Designing a nanobody against the ribonuclease P protein

The target is the protein component of ribonuclease P from Gammaproteobacteria, part of the enzyme that trims the 5′ leader from precursor tRNA. The binder is a nanobody (VHH) of 125 residues.

Target sequence: MRPFAFPKTRRLLNAQQVQGVFDNVDCKQGGKYFTLLSRSSENAESRLGIIVAKRHVKTAVKRNAIKRRIRDTFRHAVGGDNSRQISFDVIVLAKASCAGLQKQDISAELNRQWLKLLKKREARSKP

Starting nanobody: EVQLVESGGGLVQPGGSLRLSCAASGFTISDYPMAWFRQAPGKEREGVSGIFVEYDLTYYADSVKGRFTISSDNAKNTVYLQMNSLRPEDTAVYYCARSRKNSYSFLKPEKFDYWGKGTLVTVSS

The predicted pose of the binder on its target:
């Protein structure tokens, strides 16, 4: 499998899987624009869930643009040199402040948050 | 002062319906995860349903999915639980609870920092 593909095995596909993460968060990271909630998993691949509320981001076009950036940055964050990283499930919650961000600013902020989350998870998993 | 006041409990026959209300004061319900928990005699308190209005999130325990509906009226600062097709095993004291702002769990009572006094629901013929 190529490290940047986004198959169904890298997605949280239903509300029950998403709720399973909410109930079992073991590592979280947040900023002005996004909250990242994660749990260790025994799956071969890390999985992503995305929440962009209509009350936060009014147009479907903008919501989809934010979702695409979340997916793209996730794929690169988990598909790169972090091969020894333990798999995790993560939910990204977009805060209302996201509505004003340009595409490049969204990606830059997400990459910062992914880096911080991965560092926290790496520190958590070391003996 | 944070307060949660439940109402709407009572005695109902199997298959019946009840609507529970949780009137909140001292905070805005849309800013926090809110949940209904229940506790039957001799059992631990268990999560029933949760809502986080800020993110348009709702949660239902498997045992109530399809029968119960959680909702809110933000103007009245009130959370509701519509309970349909009630069964004897739904008999419990139902509690409304507010989570900490940075908590996202809907099932773990220890993640909730304010609780109502509860309202009794009895499902019996």

The site has three parts. A target helix presents V18, Q19, F22 and D23, followed by N24 in a loop. Neighbouring strands supply a largely nonpolar surface of T35, L37, I51, L93 and A94, along with K28. A basic loop carries A53, K54, R55 and H56, and K95 lies in another loop. Numbering is sequential along each chain and follows no antibody scheme.

At the start, the nanobody engages this site mainly through CDR2 and CDR3. Every structure and outcome here comes from computer prediction, and no binding has been measured in the laboratory. Each variant is built on the incumbent, the best design so far, and compared with it. Substitutions are always in the binder.

1. V53->W/D113->A scores above the starting design. In CDR2, binder V53 only grazes target R55, whereas the tryptophan lies against that arginine and forms a hydrogen bond to it through its own backbone. An aromatic face is a good partner for arginine's flat, positively charged end. Binder position 113, in CDR3, has no lasting contact with the target before or after. The tryptophan is therefore the likelier contributor, although the two changes are not tested separately. Both are carried forward in the new incumbent.

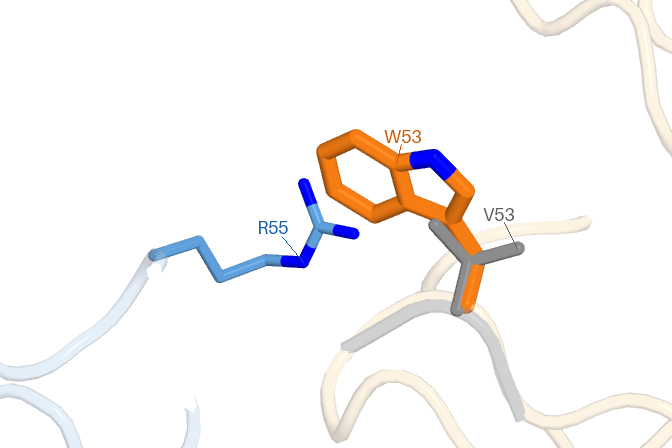
V53->W beside target R55, with the old side chain in gray, the new one in orange and target residues in blue. Only one of the repeated predictions is pictured each time, with dashes for its possible hydrogen bonds; the text counts only contacts that most of the models share.

2. Y104->R/F106->G scores far below the incumbent and is discarded. In the incumbent's CDR3, Y104 rests on target F22, T35, L37 and L93, while F106 meets target Q19 and F22 and makes a backbone hydrogen bond to D23. The variant cannot be placed on the target with confidence, so there are no new contacts to interpret. Removing both rings plausibly strips the cover from a nonpolar surface, but their separate shares in the loss are unknown.

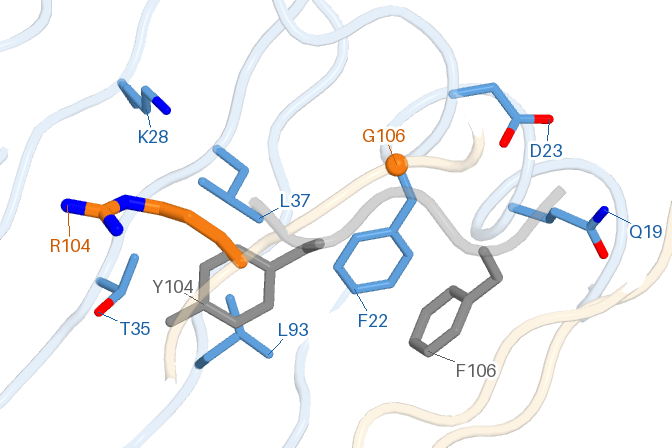
Y104->R/F106->G with target Q19, F22, D23, K28, T35, L37 and L93.

3. With K108->I, the design scores about level with the incumbent. Lysine and isoleucine at this CDR3 position both lean on target D23, and binder L107 gains a contact with target Q19. A lysine near an aspartate might look valuable, but the incumbent shows no salt bridge between them, which may be why the charge is dispensable. The lysine stays.

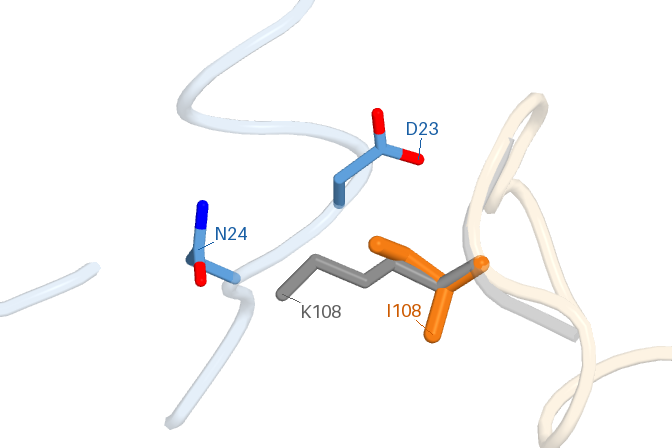
K108->I near target D23 and N24.

4. Y104->K scores below the incumbent and is dropped. Of the tyrosine's partners on the target, the lysine keeps F22 and gives up T35, L37 and L93, adding a backbone hydrogen bond to Q19. Elsewhere, binder D56 gains a hydrogen bond to the backbone of target K54, and binder S105 comes against target D23. However, the backbone hydrogen bonds from binder N102 to target K28 and from binder F106 to target D23 disappear. A slender, charged side chain seems a poor replacement for a ring that spans helix and strands.

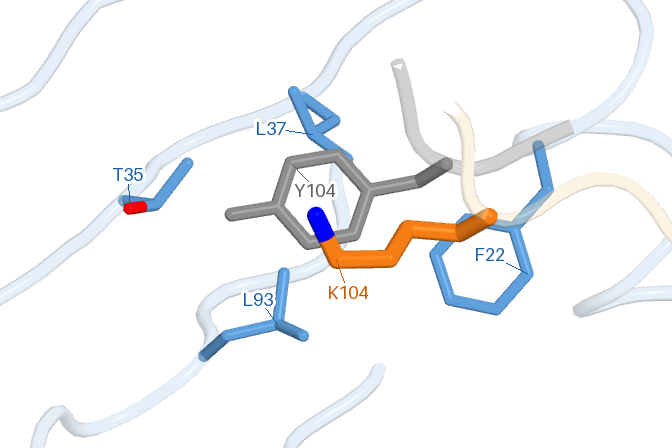
Y104->K with target F22, T35, L37 and L93.

5. The variant D56->L scores below the incumbent, which keeps its aspartate. Binder D56, in CDR2, forms a salt bridge with target R55. Leucine still touches the arginine but cannot pair with its charge, and binder W53 also loses its backbone hydrogen bond to R55. The acid probably helps to hold this stretch of CDR2 against the basic loop.

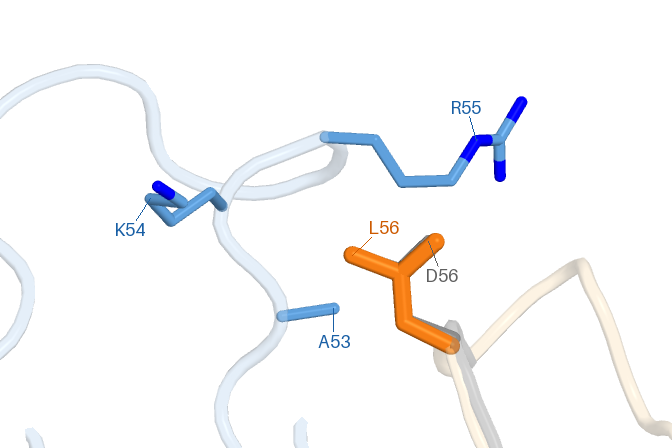
D56->L beside target A53, K54 and R55.

6. For Y55->N, the design scores far below the incumbent. Binder Y55 sits against target I51, H56 and L93, where the strands meet the basic loop. With asparagine, the prediction finds no reliable arrangement of the complex. A short polar amide can cover little of the surface that a ring covers, and this single change suggests that Y55 is an anchor. The tyrosine is retained.

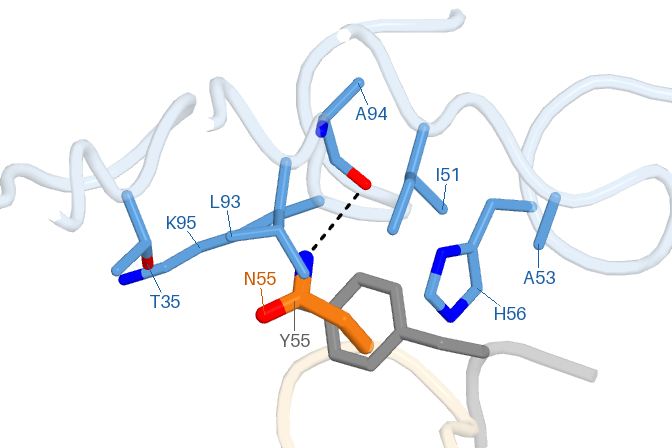
Y55->N with target T35, I51, A53, H56, L93, A94 and K95.

7. Y59->M scores above the incumbent and takes its place. At this CDR2 position, both tyrosine and methionine contact Q19 and F22 of the target helix. The flexible methionine may settle more comfortably against the helix, and sulfur interacts well with aromatic rings. That is conjecture, since the unchanged partners do not explain the gain.

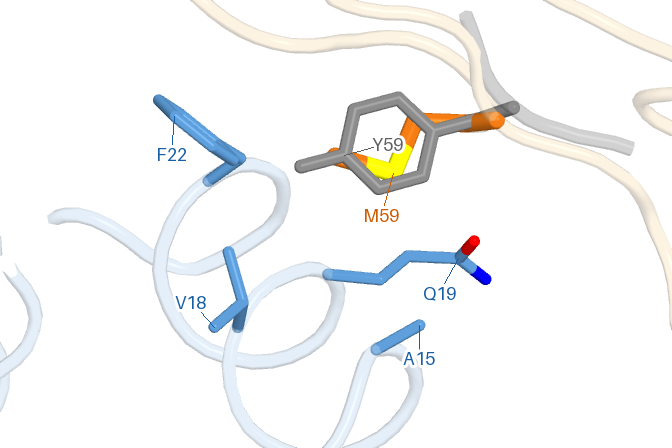
Y59->M with target A15, V18, Q19 and F22.

8. W53->E scores below the incumbent, so the tryptophan remains. The glutamate preserves the backbone hydrogen bond to target R55 and replaces the ring's contact with a salt bridge. Opposite charges do not guarantee a gain, because both must shed water to pair, and binder D56 already offers this arginine an acid in the incumbent. The broad ring appears to be worth more here than another negative charge.

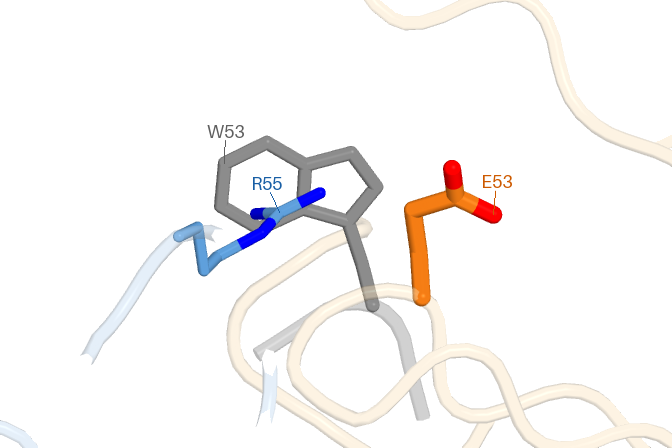
W53->E beside target R55.

9. The pair P33->V/D56->E scores above the incumbent. Binder position 33, in CDR1, makes no consistent target contact as either proline or valine. At binder position 56, glutamate keeps the salt bridge with target R55, lies along target A53, K54 and R55, and hydrogen-bonds to the backbone of K54 and R55. Its extra methylene seems to give it the reach to engage the loop more fully, though an indirect effect of the valine cannot be excluded. The design with both substitutions becomes the incumbent.

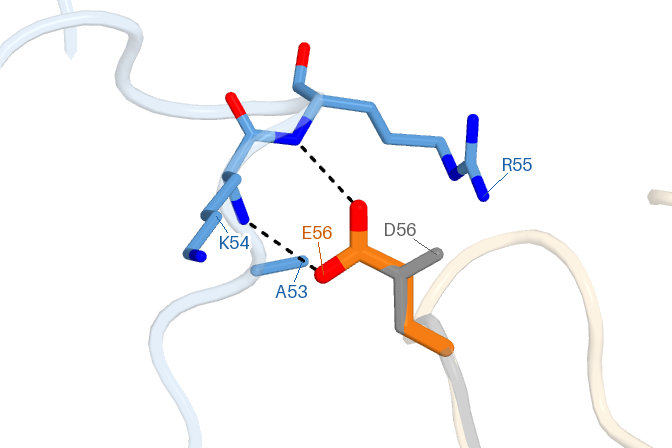
D56->E with target A53, K54 and R55.

10. Y55->F scores about the same as the incumbent and is not adopted. Phenylalanine meets target I51, H56 and L93 just as tyrosine does. Set beside the asparagine variant, this indicates that the ring does the work at binder position 55 and that the hydroxyl adds little.

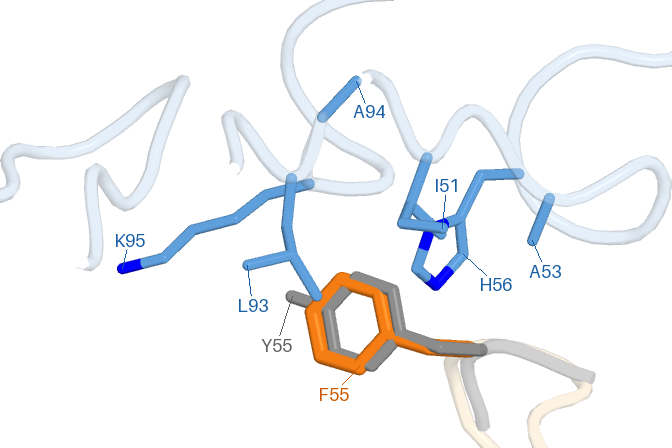
Y55->F with target I51, A53, H56, L93, A94 and K95.

11. Combining Y55->T/L107->F gives a design that scores far below the incumbent, and neither change is kept. The threonine touches target T35 and L93 but loses I51 and H56. In CDR3, binder L107 rests against target Q19 and makes a backbone hydrogen bond to D23, whereas the phenylalanine merely brushes Q19. Binder E54 also loses a hydrogen bond and its close fit with target H56, and binder N102 loses its bond to target K28. The result agrees with a need for a ring at binder position 55, but either substitution could contribute.

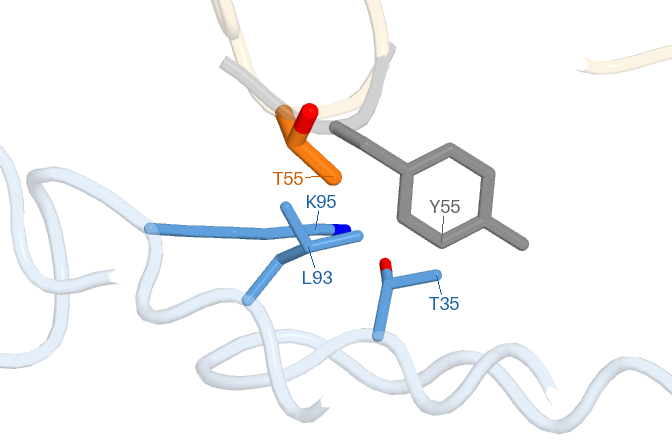
Y55->T with target T35, L93 and K95, the old binder overlaid on the new pose.

12. E56->K scores below the incumbent and is set aside. The glutamate's salt bridge and hydrogen bonds to the target's basic loop vanish, leaving a lysine with only a glancing contact to target R55. As in the leucine variant, binder W53 loses its backbone hydrogen bond to R55. Charge repulsion is a likely factor, and the nonpolar and basic replacements together argue for an acid at binder position 56.

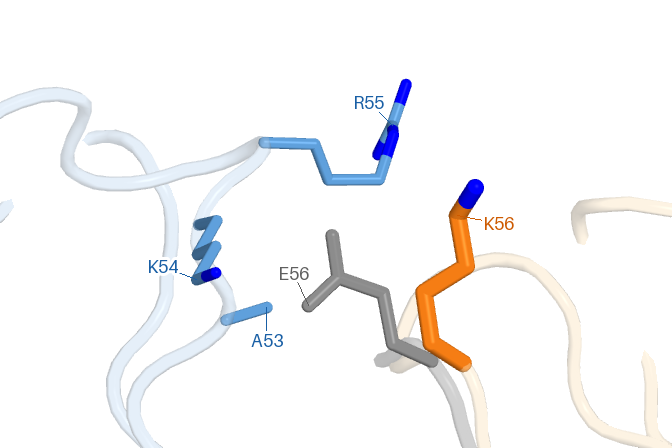
E56->K with target A53, K54 and R55.

13. With Y104->R/L107->D, the variant scores far below the incumbent. The arginine reaches target F22 and L37 but misses T35 and L93, and the backbone hydrogen bond from binder N102 to target K28 is lost. The new aspartate gives up the leucine's contacts and puts a negative charge close to target D23. Reduced nonpolar coverage and repulsion are both plausible costs, and this variant cannot separate them. The incumbent stands.

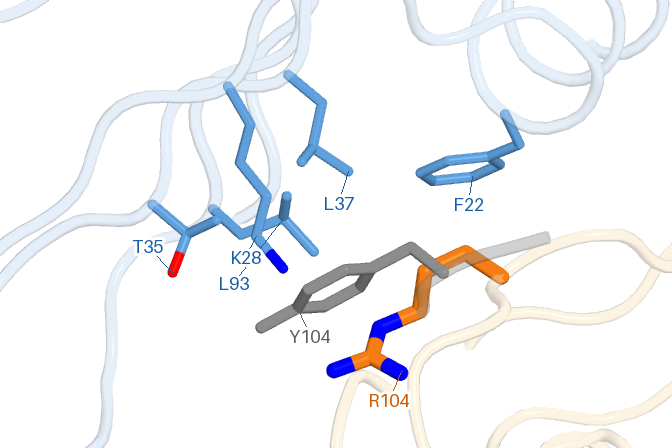
Y104->R with target F22, K28, T35, L37 and L93.

14. W53->L/S105->L scores far below the incumbent and goes no further. Leucine at binder position 53 hardly reaches target R55, much like the original valine. In CDR3, binder S105 hydrogen-bonds to target D23, while its leucine replacement can only press against that acid. Binder E56 also loses its contact with target K54 and its hydrogen bonds to the loop's backbone. New hydrogen bonds from the backbone of binder Y60 to target Q19 and from binder Y104 to target T35 evidently do not compensate. Either substitution, or both, may be responsible.

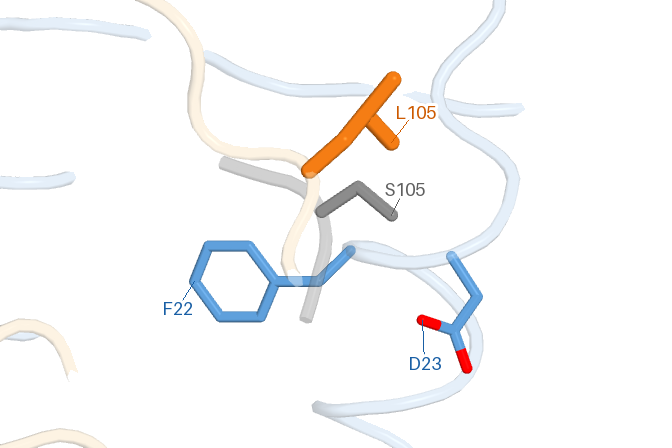
S105->L beside target F22 and D23.

15. Y55->F/Y104->L scores below the incumbent and is not carried forward. The phenylalanine again preserves the contacts with target I51, H56 and L93. The leucine keeps target F22, L37 and L93 but falls short of T35. Because Y55->F alone makes little difference on this same incumbent, the loss most likely comes from Y104->L. Being nonpolar seems insufficient at binder position 104, where the tyrosine's length and flat shape may also matter.

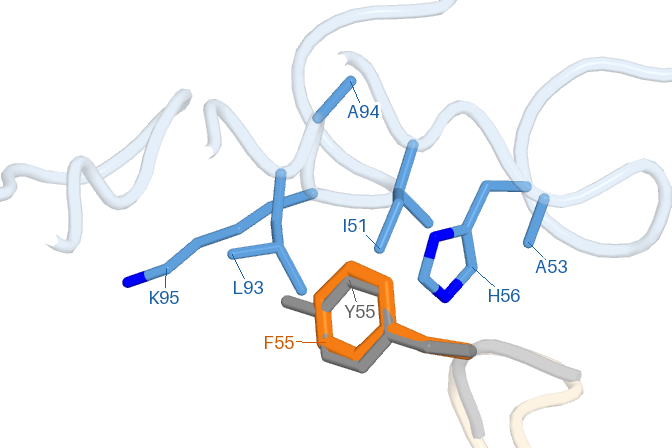
Y55->F with target I51, A53, H56, L93, A94 and K95.

16. The variant E54->R/L107->D scores far below the incumbent, which is unchanged. Binder E54, in CDR2, lies against target H56 and hydrogen-bonds to it through both backbone and side chain. Arginine stays in contact but loses those bonds and brings positive charge to an already basic loop. The aspartate at binder position 107 hydrogen-bonds to target Q19 and keeps the backbone bond to D23, yet again sits close to that residue's negative charge. Both changes look electrostatically unfavorable, though neither is tested alone.

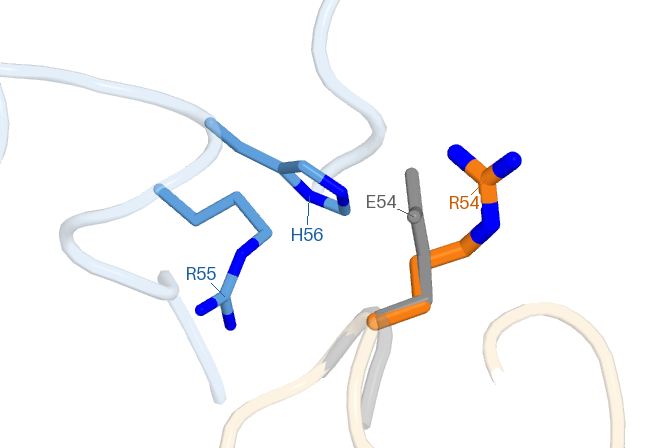
E54->R beside target R55 and H56.

The best design overall is variant 9, which carries P33->V/V53->W/D56->E/Y59->M/D113->A relative to the start. It scores far above the starting nanobody, and its interface is predicted with confidence.

Final nanobody: EVQLVESGGGLVQPGGSLRLSCAASGFTISDYVMAWFRQAPGKEREGVSGIFWEYELTMYADSVKGRFTISSDNAKNTVYLQMNSLRPEDTAVYYCARSRKNSYSFLKPEKFAYWGKGTLVTVSS

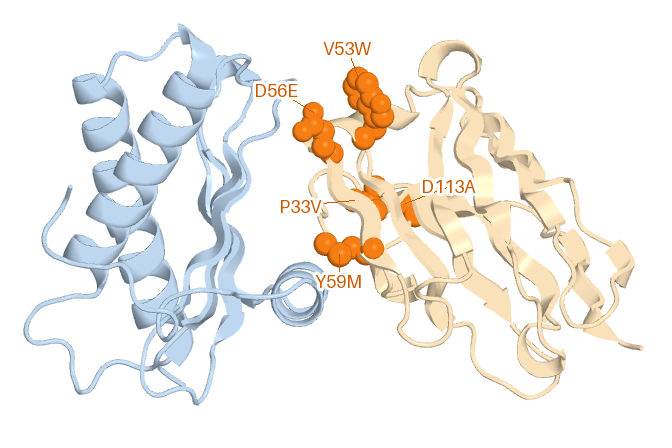
The whole final complex, with the target in pale blue, the binder in pale orange and the side chains that differ from the start as orange spheres.

For this target, the predictions favor aromatic rings over the nonpolar surface. Binder position 55 takes tyrosine or phenylalanine against target I51, H56 and L93, and position 104 does best with tyrosine across target F22, T35, L37 and L93. Binder L57 and F106 add to the cover of target F22, and methionine is preferred to tyrosine at binder position 59, beside target Q19 and F22.

At the target's basic loop, the predictions favor tryptophan at binder position 53 against R55, and an acid at position 56, with glutamate making the fuller contacts. Binder E54 supplies hydrogen bonds to target H56. In CDR3, the best design bonds to target K28 through N102 and to target D23 through S105 and the backbones of F106 and L107, while position 108 accepts lysine or isoleucine.

The changes to avoid are small polar residues at binder position 55, basic residues or leucine at 104, glutamate in place of W53, and loss of the acid at 56. Arginine at binder position 54, leucine at 53 or 105, glycine at 106, and aspartate or phenylalanine at 107 also look unfavorable in the predictions, although that evidence comes only from paired substitutions.